A binder for this cupin from Acetobacteraceae has to handle two kinds of chemistry at once. The site combines largely nonpolar side chains on strands with proline-rich loops that carry charged groups, so covering the greasy surface risks taking water away from a charge without offering it a partner. All structures and outcomes here are model predictions, and experiments might show something different.

The target sequence is MSMRKTLMFAALLILPGMTAQAARPPTTPAPAILPDTTQPTPPQRLYRHLWADDKGVSHITTCPVHDFFLKSMSPPAGPQWQDPMAPQMATIMMTVQPAHWNGTWHPDPKPQWIIPLQGRWYVRAMDGTRVEMGPGDILLGEDQAVRPMAKGPFRGKKGHDAGNVGDGPVTLMVIQSEAAPVTNQPCRYN

The starting binder, a 64-residue miniprotein, is MTEEEKEEYREILKALGLTESQINQLVDVLDEISKTEDPEEKKLLEDFFVELVIMKSDNLGFPI

The two are predicted to dock like this:
Amino acid sequence: MSMRKTLMFAALLILPGMTAQAARPPTTPAPAILPDTTQPTPPQRLYRHLWADDKGVSHITTCPVHDFFLKSMSPPAGPQWQDPMAPQMATIMMTVQPAHWNGTWHPDPKPQWIIPLQGRWYVRAMDGTRVEMGPGDILLGEDQAVRPMAKGPFRGKKGHDAGNVGDGPVTLMVIQSEAAPVTNQPCRYN
Amino acid sequence: MTEEEKEEYREILKALGLTESQINQLVDVLDEISKTEDPEEKKLLEDFFVELVIMKSDNLGFPI
Repeated sequence: MSMRKTLMFAALLILPGMTAQAARPPTTPAPAILPDTTQPTPPQRLYRHLWADDKGVSHITTCPVHDFFLKSMSPPAGPQWQDPMAPQMATIMMTVQPAHWNGTWHPDPKPQWIIPLQGRWYVRAMDGTRVEMGPGDILLGEDQAVRPMAKGPFRGKKGHDAGNVGDGPVTLMVIQSEAAPVTNQPCRYN
Repeated sequence: MTEEEKEEYREILKALGLTESQINQLVDVLDEISKTEDPEEKKLLEDFFVELVIMKSDNLGFPI
């Protein structure tokens, strides 16, 4: 073994112990006027994930967004709870589904985040799961891998069904990702 | 399908302005069609492929 490879191996064996003992960030408990708040509780948010399994069947799963960390992203602004996604290319659009809009069974063309801004609408997966969503809800549409089936309980279905709830239009912010869809991984975001 | 046949289809689909991800999805459907022997299932997949092509690029981004 060359001297260079031997030195790299020895250095690797030393470093793990040293990195395990890195100093903790200073955490000084503040004098409490209220109950102990030295470790505030992160917020919890839910999103719905429309996904496809390995058999080409779509499902909807309610998923947590739960890895929030507290940090100011623009000092001197105060800290905000953050859960960033990896940077990715996206097309962003606002969509208005006119009153009484209905989408027949179809898959989404790209992975897309859908955020209702006004009105309510439903999405229904091939497995029969139906969710209604309005302002404050979040959907990740990722059913590109679905397949139509000639026989069985999924006959006549491909992707998702959708439509407005109530009599008014529905306004959505849509963020279409240029990333490849992922199959059979419910709740894969965070 | 052979890798050569898949590449030929990829070039055709690129001419429609689709992304690499969309092209891969369409080629997967074509490969499944080539391996499907049941005529009813094959026709269903062929119709689905046409629907997906019509649903091209984010300009048709519907459905939602």

In the starting model, binder helix 2 runs past the target's Q144, R147 and A180. Helix 3 lies across the target's loops at P107, P109 and P148, and the binder's tail ends with I64 against the target's I114 and W121. Each candidate is made from the running best and compared with it.

## Candidate 1: helix 3 and the tail

With E41->N, D58->R and G61->H, the binder is far less likely to bind, by the model. Of the three old residues, only E41 grazes the target, at A150, and the new complex has no reliable placement. Lost contacts explain little, although replacing a glycine could restrict how the tail bends.

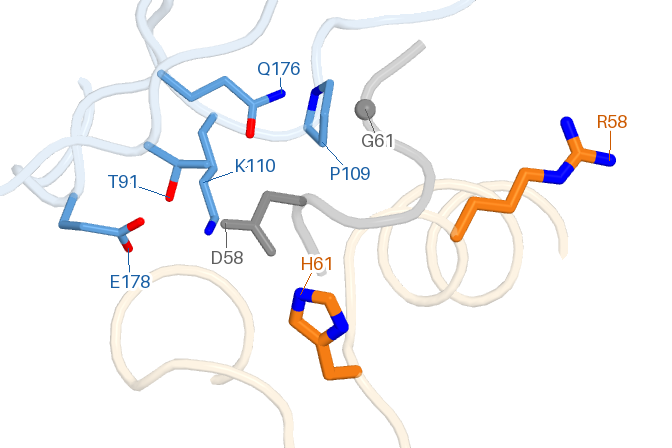
D58->R and G61->H overlaid on the earlier pose near the target's P109, K110, Q176 and E178, with old side chains gray, new ones orange and target residues blue. The close-ups each come from a single predicted structure, whose polar contacts are dashed; some don't hold up in repeat predictions, and the text doesn't count them.

## Candidate 2: both interface helices

S21->N, L26->A and M55->I together are computed to be strongly unfavorable. The model cannot dock this binder convincingly. Binder S21 had rested on the target's A180, and M55 on its P107 and P109. Branched isoleucine may lack methionine's reach, while L26, with no regular target contact, may support the fold.

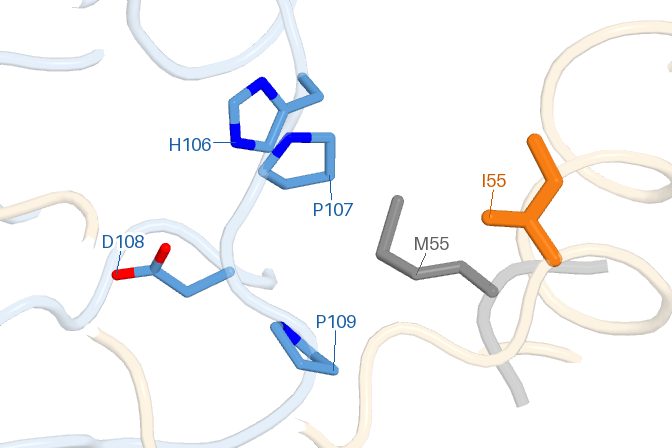
M55->I overlaid on the earlier pose beside the target's H106, P107, D108 and P109.

## Candidate 3: three polar positions

Predicted binding is much weaker after Q25->N, E32->K and E51->S. No dependable pose emerges. The mutations remove the acids from two salt bridges, binder E32 to target R147 and binder E51 to target K158, and shorten the residue against target Q144. A lysine facing arginine would be repelled, though its share of the loss is unknown.

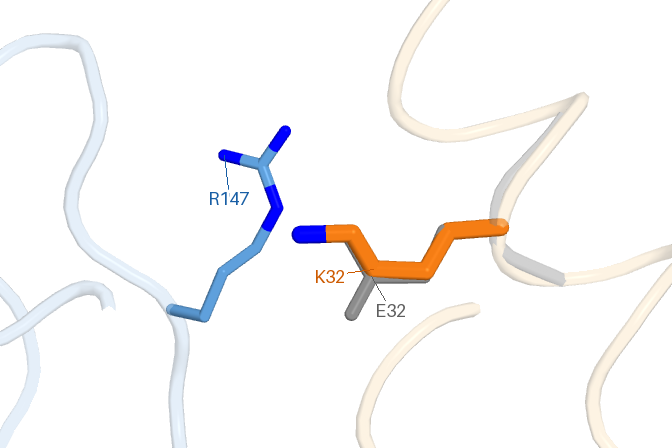
E32->K overlaid on the earlier pose next to the target's R147.

## Candidate 4: position 62

F62->A is predicted to be helpful. The binder's phenylalanine only brushed the target's P109, whereas alanine sits against the target's M93. The ring was apparently contributing little, and a methyl group may let the tail settle closer to the strands. This becomes the running best.

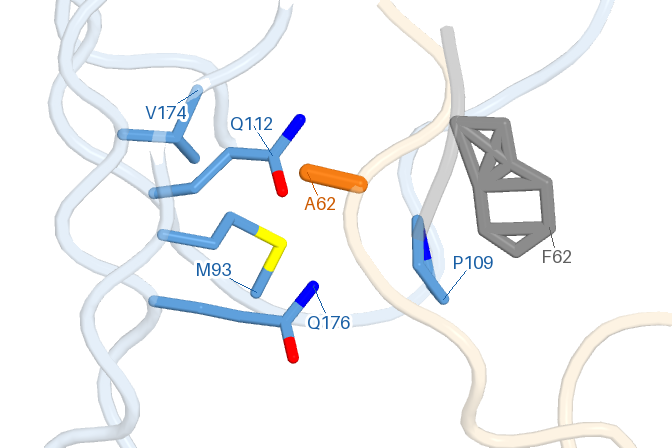
F62->A among the target's M93, P109, Q112, V174 and Q176.

## Candidate 5: position 32

On its own, E32->D is inferior by the score. The shorter acid still pairs with the target's R147, but other contacts shift. Binder E40 trades target A150 for a salt bridge with R155, and binder E41 takes up A150. Binder Q25 and L44 lose target P181 and M149, respectively. Keeping the bridge with one less methylene may, in this setting, pull the helices slightly out of place.

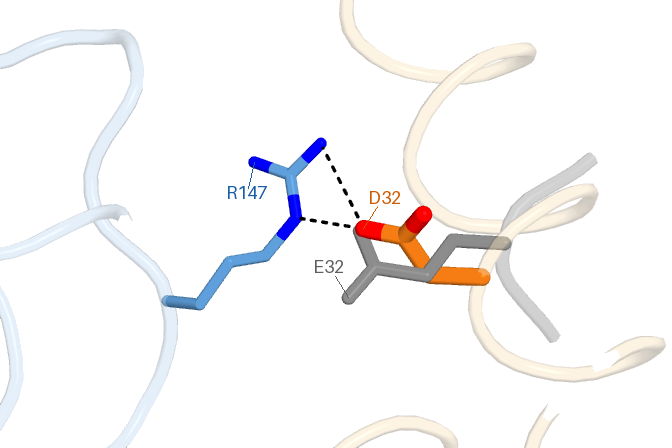
E32->D beside the target's R147.

## Candidate 6: helix 2 and the tail

Combining D28->A, G61->S and A62->F weakens predicted binding. Binder position 28 remains at the fringe of target R147. Serine loses the backbone hydrogen bond that G61 makes to target Q176, the restored phenylalanine lies on target H106 instead of M93, and binder P63 leaves target P109. The tail seems to have been displaced, consistent with a preference for a small residue at 62.

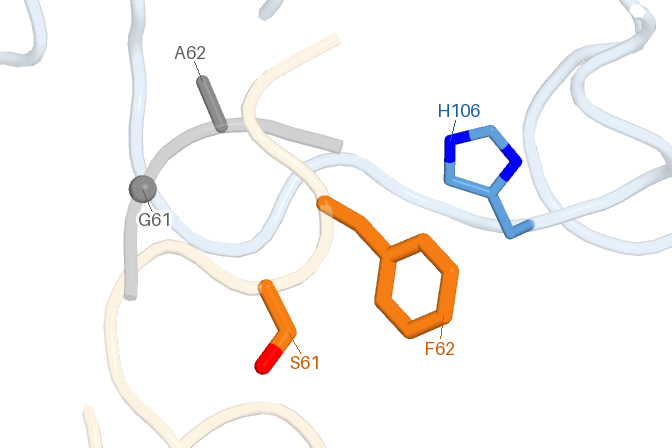
A62->F and G61->S near the target's H106, with the old binder overlaid on the new pose.

## Candidate 7: positions 44, 56 and 64

L44->N, K56->E and I64->V are predicted to be very harmful as a set. The binder's placement becomes uncertain. Its L44 had covered target P148, M149 and A150, K56 had hydrogen-bonded to the backbone of target P109, and I64 had nestled against target I114, W121 and L172. The mutations make the first contact polar, remove the donor from the second and trim the third, so any could matter.

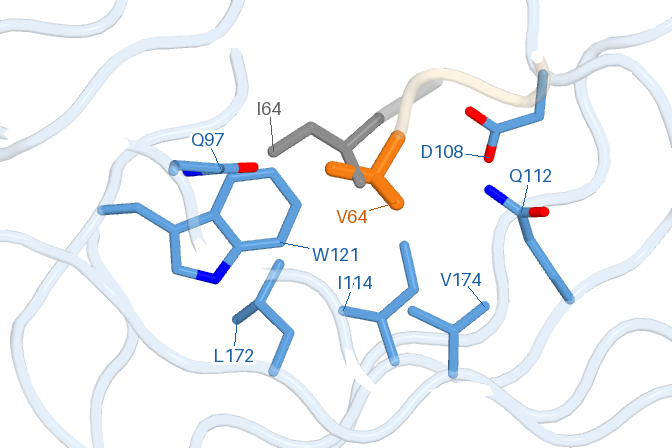
I64->V among the target's Q112, I114, W121, L172 and V174.

## Candidate 8: positions 32, 40 and 44

The candidate carrying E32->A, E40->H and L44->F is far inferior by the score. It yields no trustworthy complex. Alanine cannot form the bridge to target R147, and rings replace both binder side chains lying on target A150. Phenylalanine is hydrophobic like leucine but may be the wrong shape for this loop.

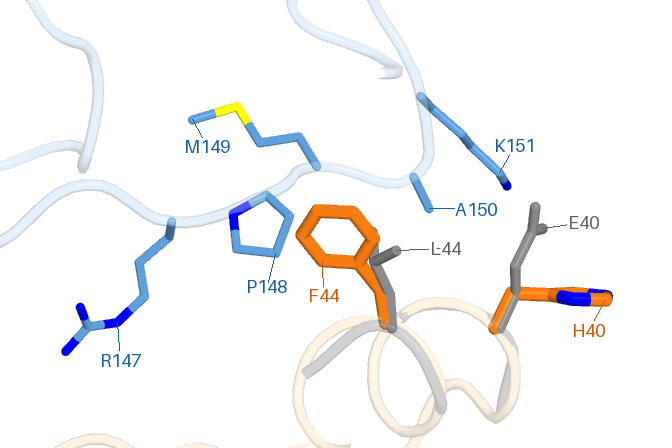
L44->F and E40->H overlaid on the earlier pose along the target's R147 to K151.

## Candidate 9: positions 25, 48 and 59

Q25->H, F48->Q and N59->I leave the binder much less likely to bind, by the model. Again there is no settled pose. Binder Q25 had touched target Q144 and P181, and N59 had no consistent partner. My main suspect is the loss of F48, whose ring spans target P107, R147, P148 and K158. Prolines and the aliphatic stems of basic residues suit an aromatic face better than an amide.

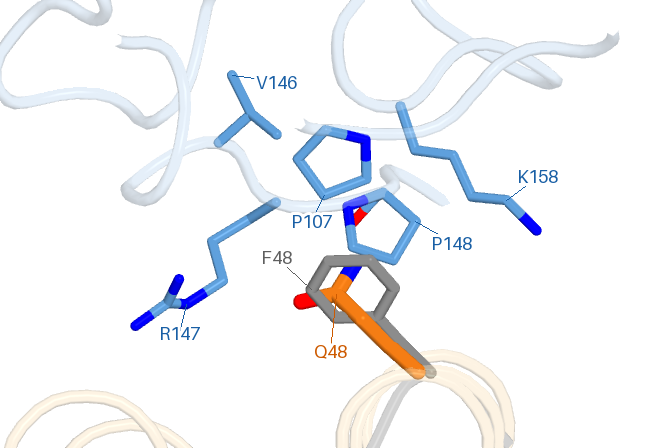
F48->Q overlaid on the earlier pose among the target's P107, R147, P148 and K158.

## Candidate 10: positions 21, 32 and 56

Predicted binding is stronger with S21->N, E32->D and K56->Y. Binder N21 keeps target A180, adds P181 and hydrogen-bonds to the backbone of E178. Binder Y56 exchanges lysine's hydrogen bond for packing on target P109, and D32 retains the bridge to target R147. Binder E41 gains target A150, while Q25 loses target P181 and G61 its bond to target Q176.

Since E32->D was unfavorable alone, the gain probably comes from the other two mutations or from the combination. The result also suggests that S21->N was not the sole trouble in candidate 2. All three mutations enter the running best.

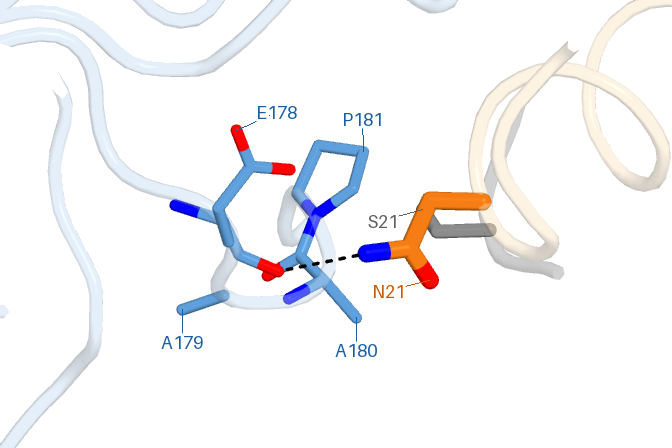
S21->N beside the target's E178, A179, A180 and P181.

## Candidate 11: position 40

The single mutation E40->R is computed to be highly unfavorable. Glutamate had rested on target A150, while arginine brings a positive charge close to target R155. Binder L44 also slips from target A150 toward G156. Repulsion is the natural inference, especially as E40 paired with that same arginine in candidate 5.

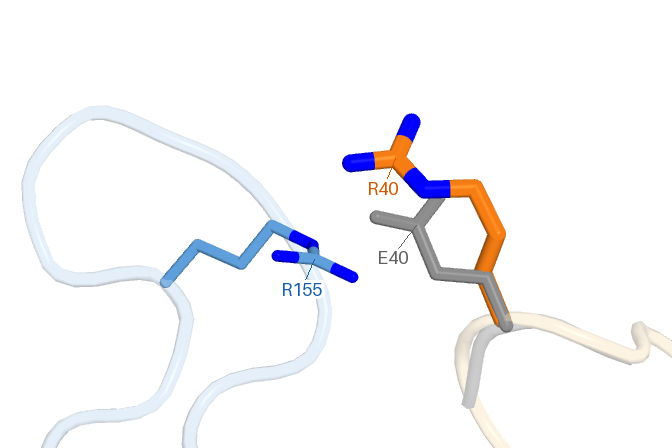
E40->R near the target's R155, with the old binder overlaid on the new pose.

## Candidate 12: positions 28, 62 and 64

D28->S, A62->F and I64->V give a design that is inferior by the score. Binder S28 gains a hydrogen bond to target R147, and E40 a salt bridge to target R155. However, F62 leaves target M93 and only skims Q176. Binder V64 keeps target W121 and gains W101 and a backbone bond to H106, but loses I114 and L172. Poorer tail packing plausibly outweighs the new polar contacts.

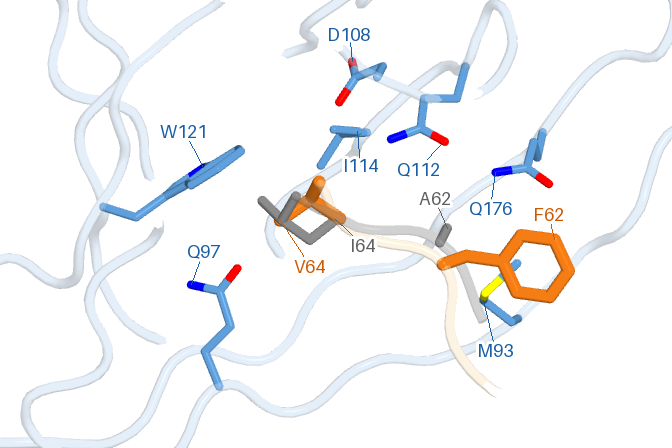
I64->V and A62->F with the target's M93, I114, W121 and Q176.

## Candidate 13: positions 38, 41 and 56

After D38->E, E41->F and Y56->I, predicted binding is far weaker. The model finds no credible arrangement. Binder D38 had no lasting target contact, but E41 had both touched target A150 and hydrogen-bonded to its backbone, a bond a phenyl ring cannot make. Isoleucine also offers target P109 no aromatic face. These effects cannot be separated.

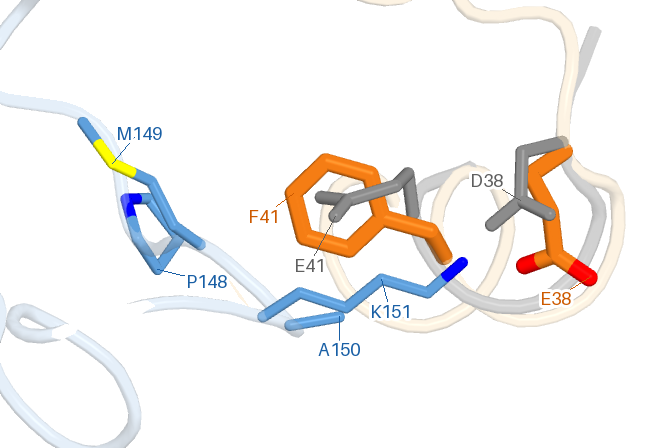
E41->F and D38->E overlaid on the earlier pose near the target's P148 to K151.

## Candidate 14: in and just before helix 2

L18->I, Q25->V and D28->S make the binder more likely to bind, by the model. Position 18 stays clear of the target, and V25 only lightly meets target Q144 and R147. Binder S28 hydrogen-bonds to R147, which aspartate had hardly reached, and binder Q22 gains a bond to the backbone of target P109. Smaller side chains may seat the helix better, though no mutation is isolated. The running best takes all three.

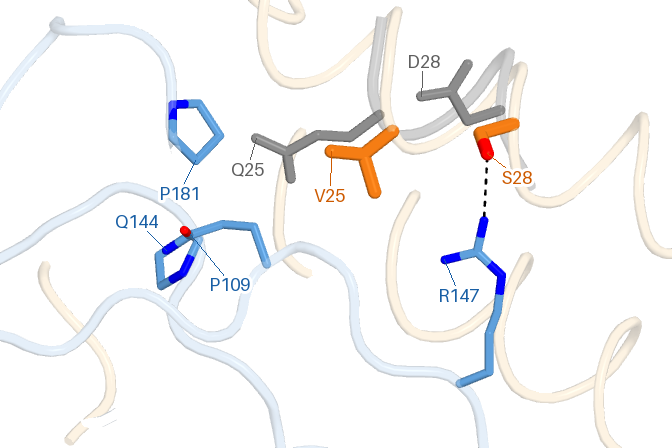
Q25->V and D28->S with the target's P109, Q144, R147 and P181.

## Candidate 15: positions 30, 62 and 64

The trio L30->A, A62->F and I64->V is predicted to be harmful. Binder A30 picks up target M3, outside the main site, and F62 manages to keep target M93. Binder V64, though, touches only target W101, losing I114, W121, L172 and the backbone bonds to H106 and H160. As in candidate 12, a larger residue at 62 and a smaller one at 64 appear to unseat the tail.

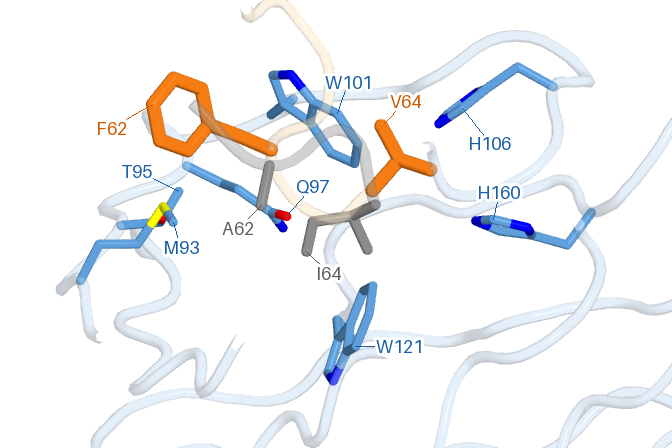
I64->V and A62->F near the target's M93, W101, H106, W121 and H160, with the old binder overlaid on the new pose.

## Candidate 16: positions 22, 28 and 64

Q22->I, S28->T and I64->V prove far inferior by the score. Binder I22 lies on target K110 but cannot make glutamine's hydrogen bond to P109, and binder P63 loses target H106. Yet T28 still bonds to target R147, and V64 keeps all of isoleucine's partners. These modest changes do not fully explain so large a drop.

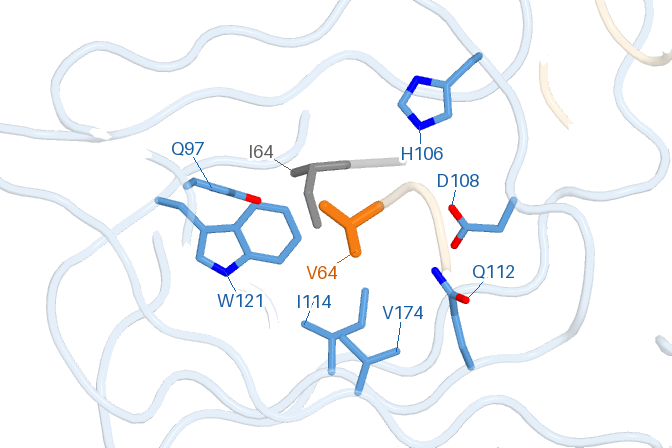
I64->V with the target's H106, I114 and W121, with the old binder overlaid on the new pose.

## Candidate 17: along helix 3

L44->E, E51->Q and Y56->F are computed to be very unfavorable. Binder E44 loses target M149 and puts a charge against P148 and A150. Binder Q51 still touches target K158 and bonds to the backbone of W105, but the salt bridge is gone. Binder F56 stays on target P109, while Q22 loses its bond there and P63 leaves target H106. A charge on a nonpolar patch and a lost ion pair are both plausible costs.

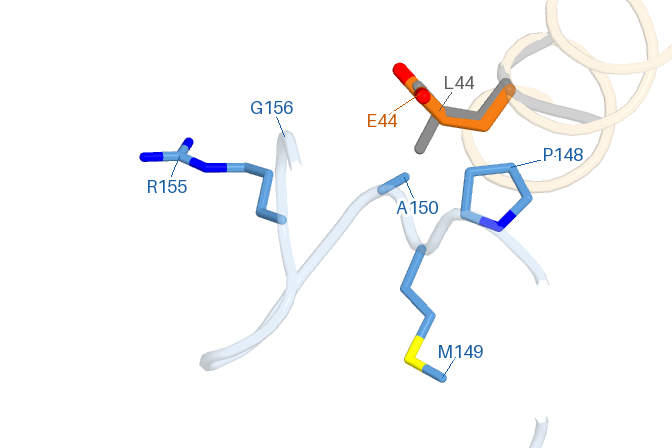
L44->E beside the target's P148, M149, A150, R155 and G156.

## What the target wants

Candidate 14 is the best overall, carrying L18->I, S21->N, Q25->V, D28->S, E32->D, K56->Y and F62->A. Its interface is modelled with confidence, and its predicted binding is much stronger than the starting design's.

Its sequence is MTEEEKEEYREILKALGITENQINVLVSVLDDISKTEDPEEKKLLEDFFVELVIMYSDNLGAPI

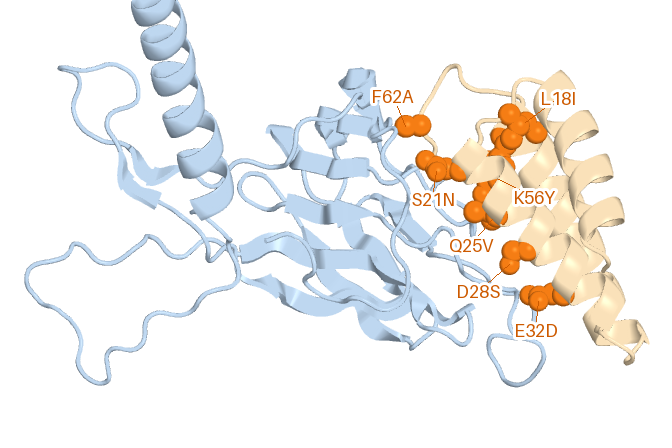
The final complex, with the target pale blue, the binder pale orange and side chains that differ from the start as orange spheres.

The predictions favor a nonpolar face on binder helix 3: leucines at 44 and 45 and phenylalanine at 48 around the target's P148, with M55 and Y56 on the target's P109. Around it they favor acids at binder 32 and 51 for target R147 and K158, a small hydroxyl at 28 for R147, and amides at 21 and 22 for the target backbone at E178 and P109. In the tail, they favor a small residue at 62 against target M93, proline at 63 by target H106, and isoleucine at 64 against target I114, W121 and L172.

The clearest things to avoid, each tested singly, are arginine at binder 40, near target R155, and phenylalanine at 62. Polar residues at 44 or 48, loss of either salt bridge and valine at 64 also accompany weaker predicted binding, but only alongside other mutations, so those cautions are less certain.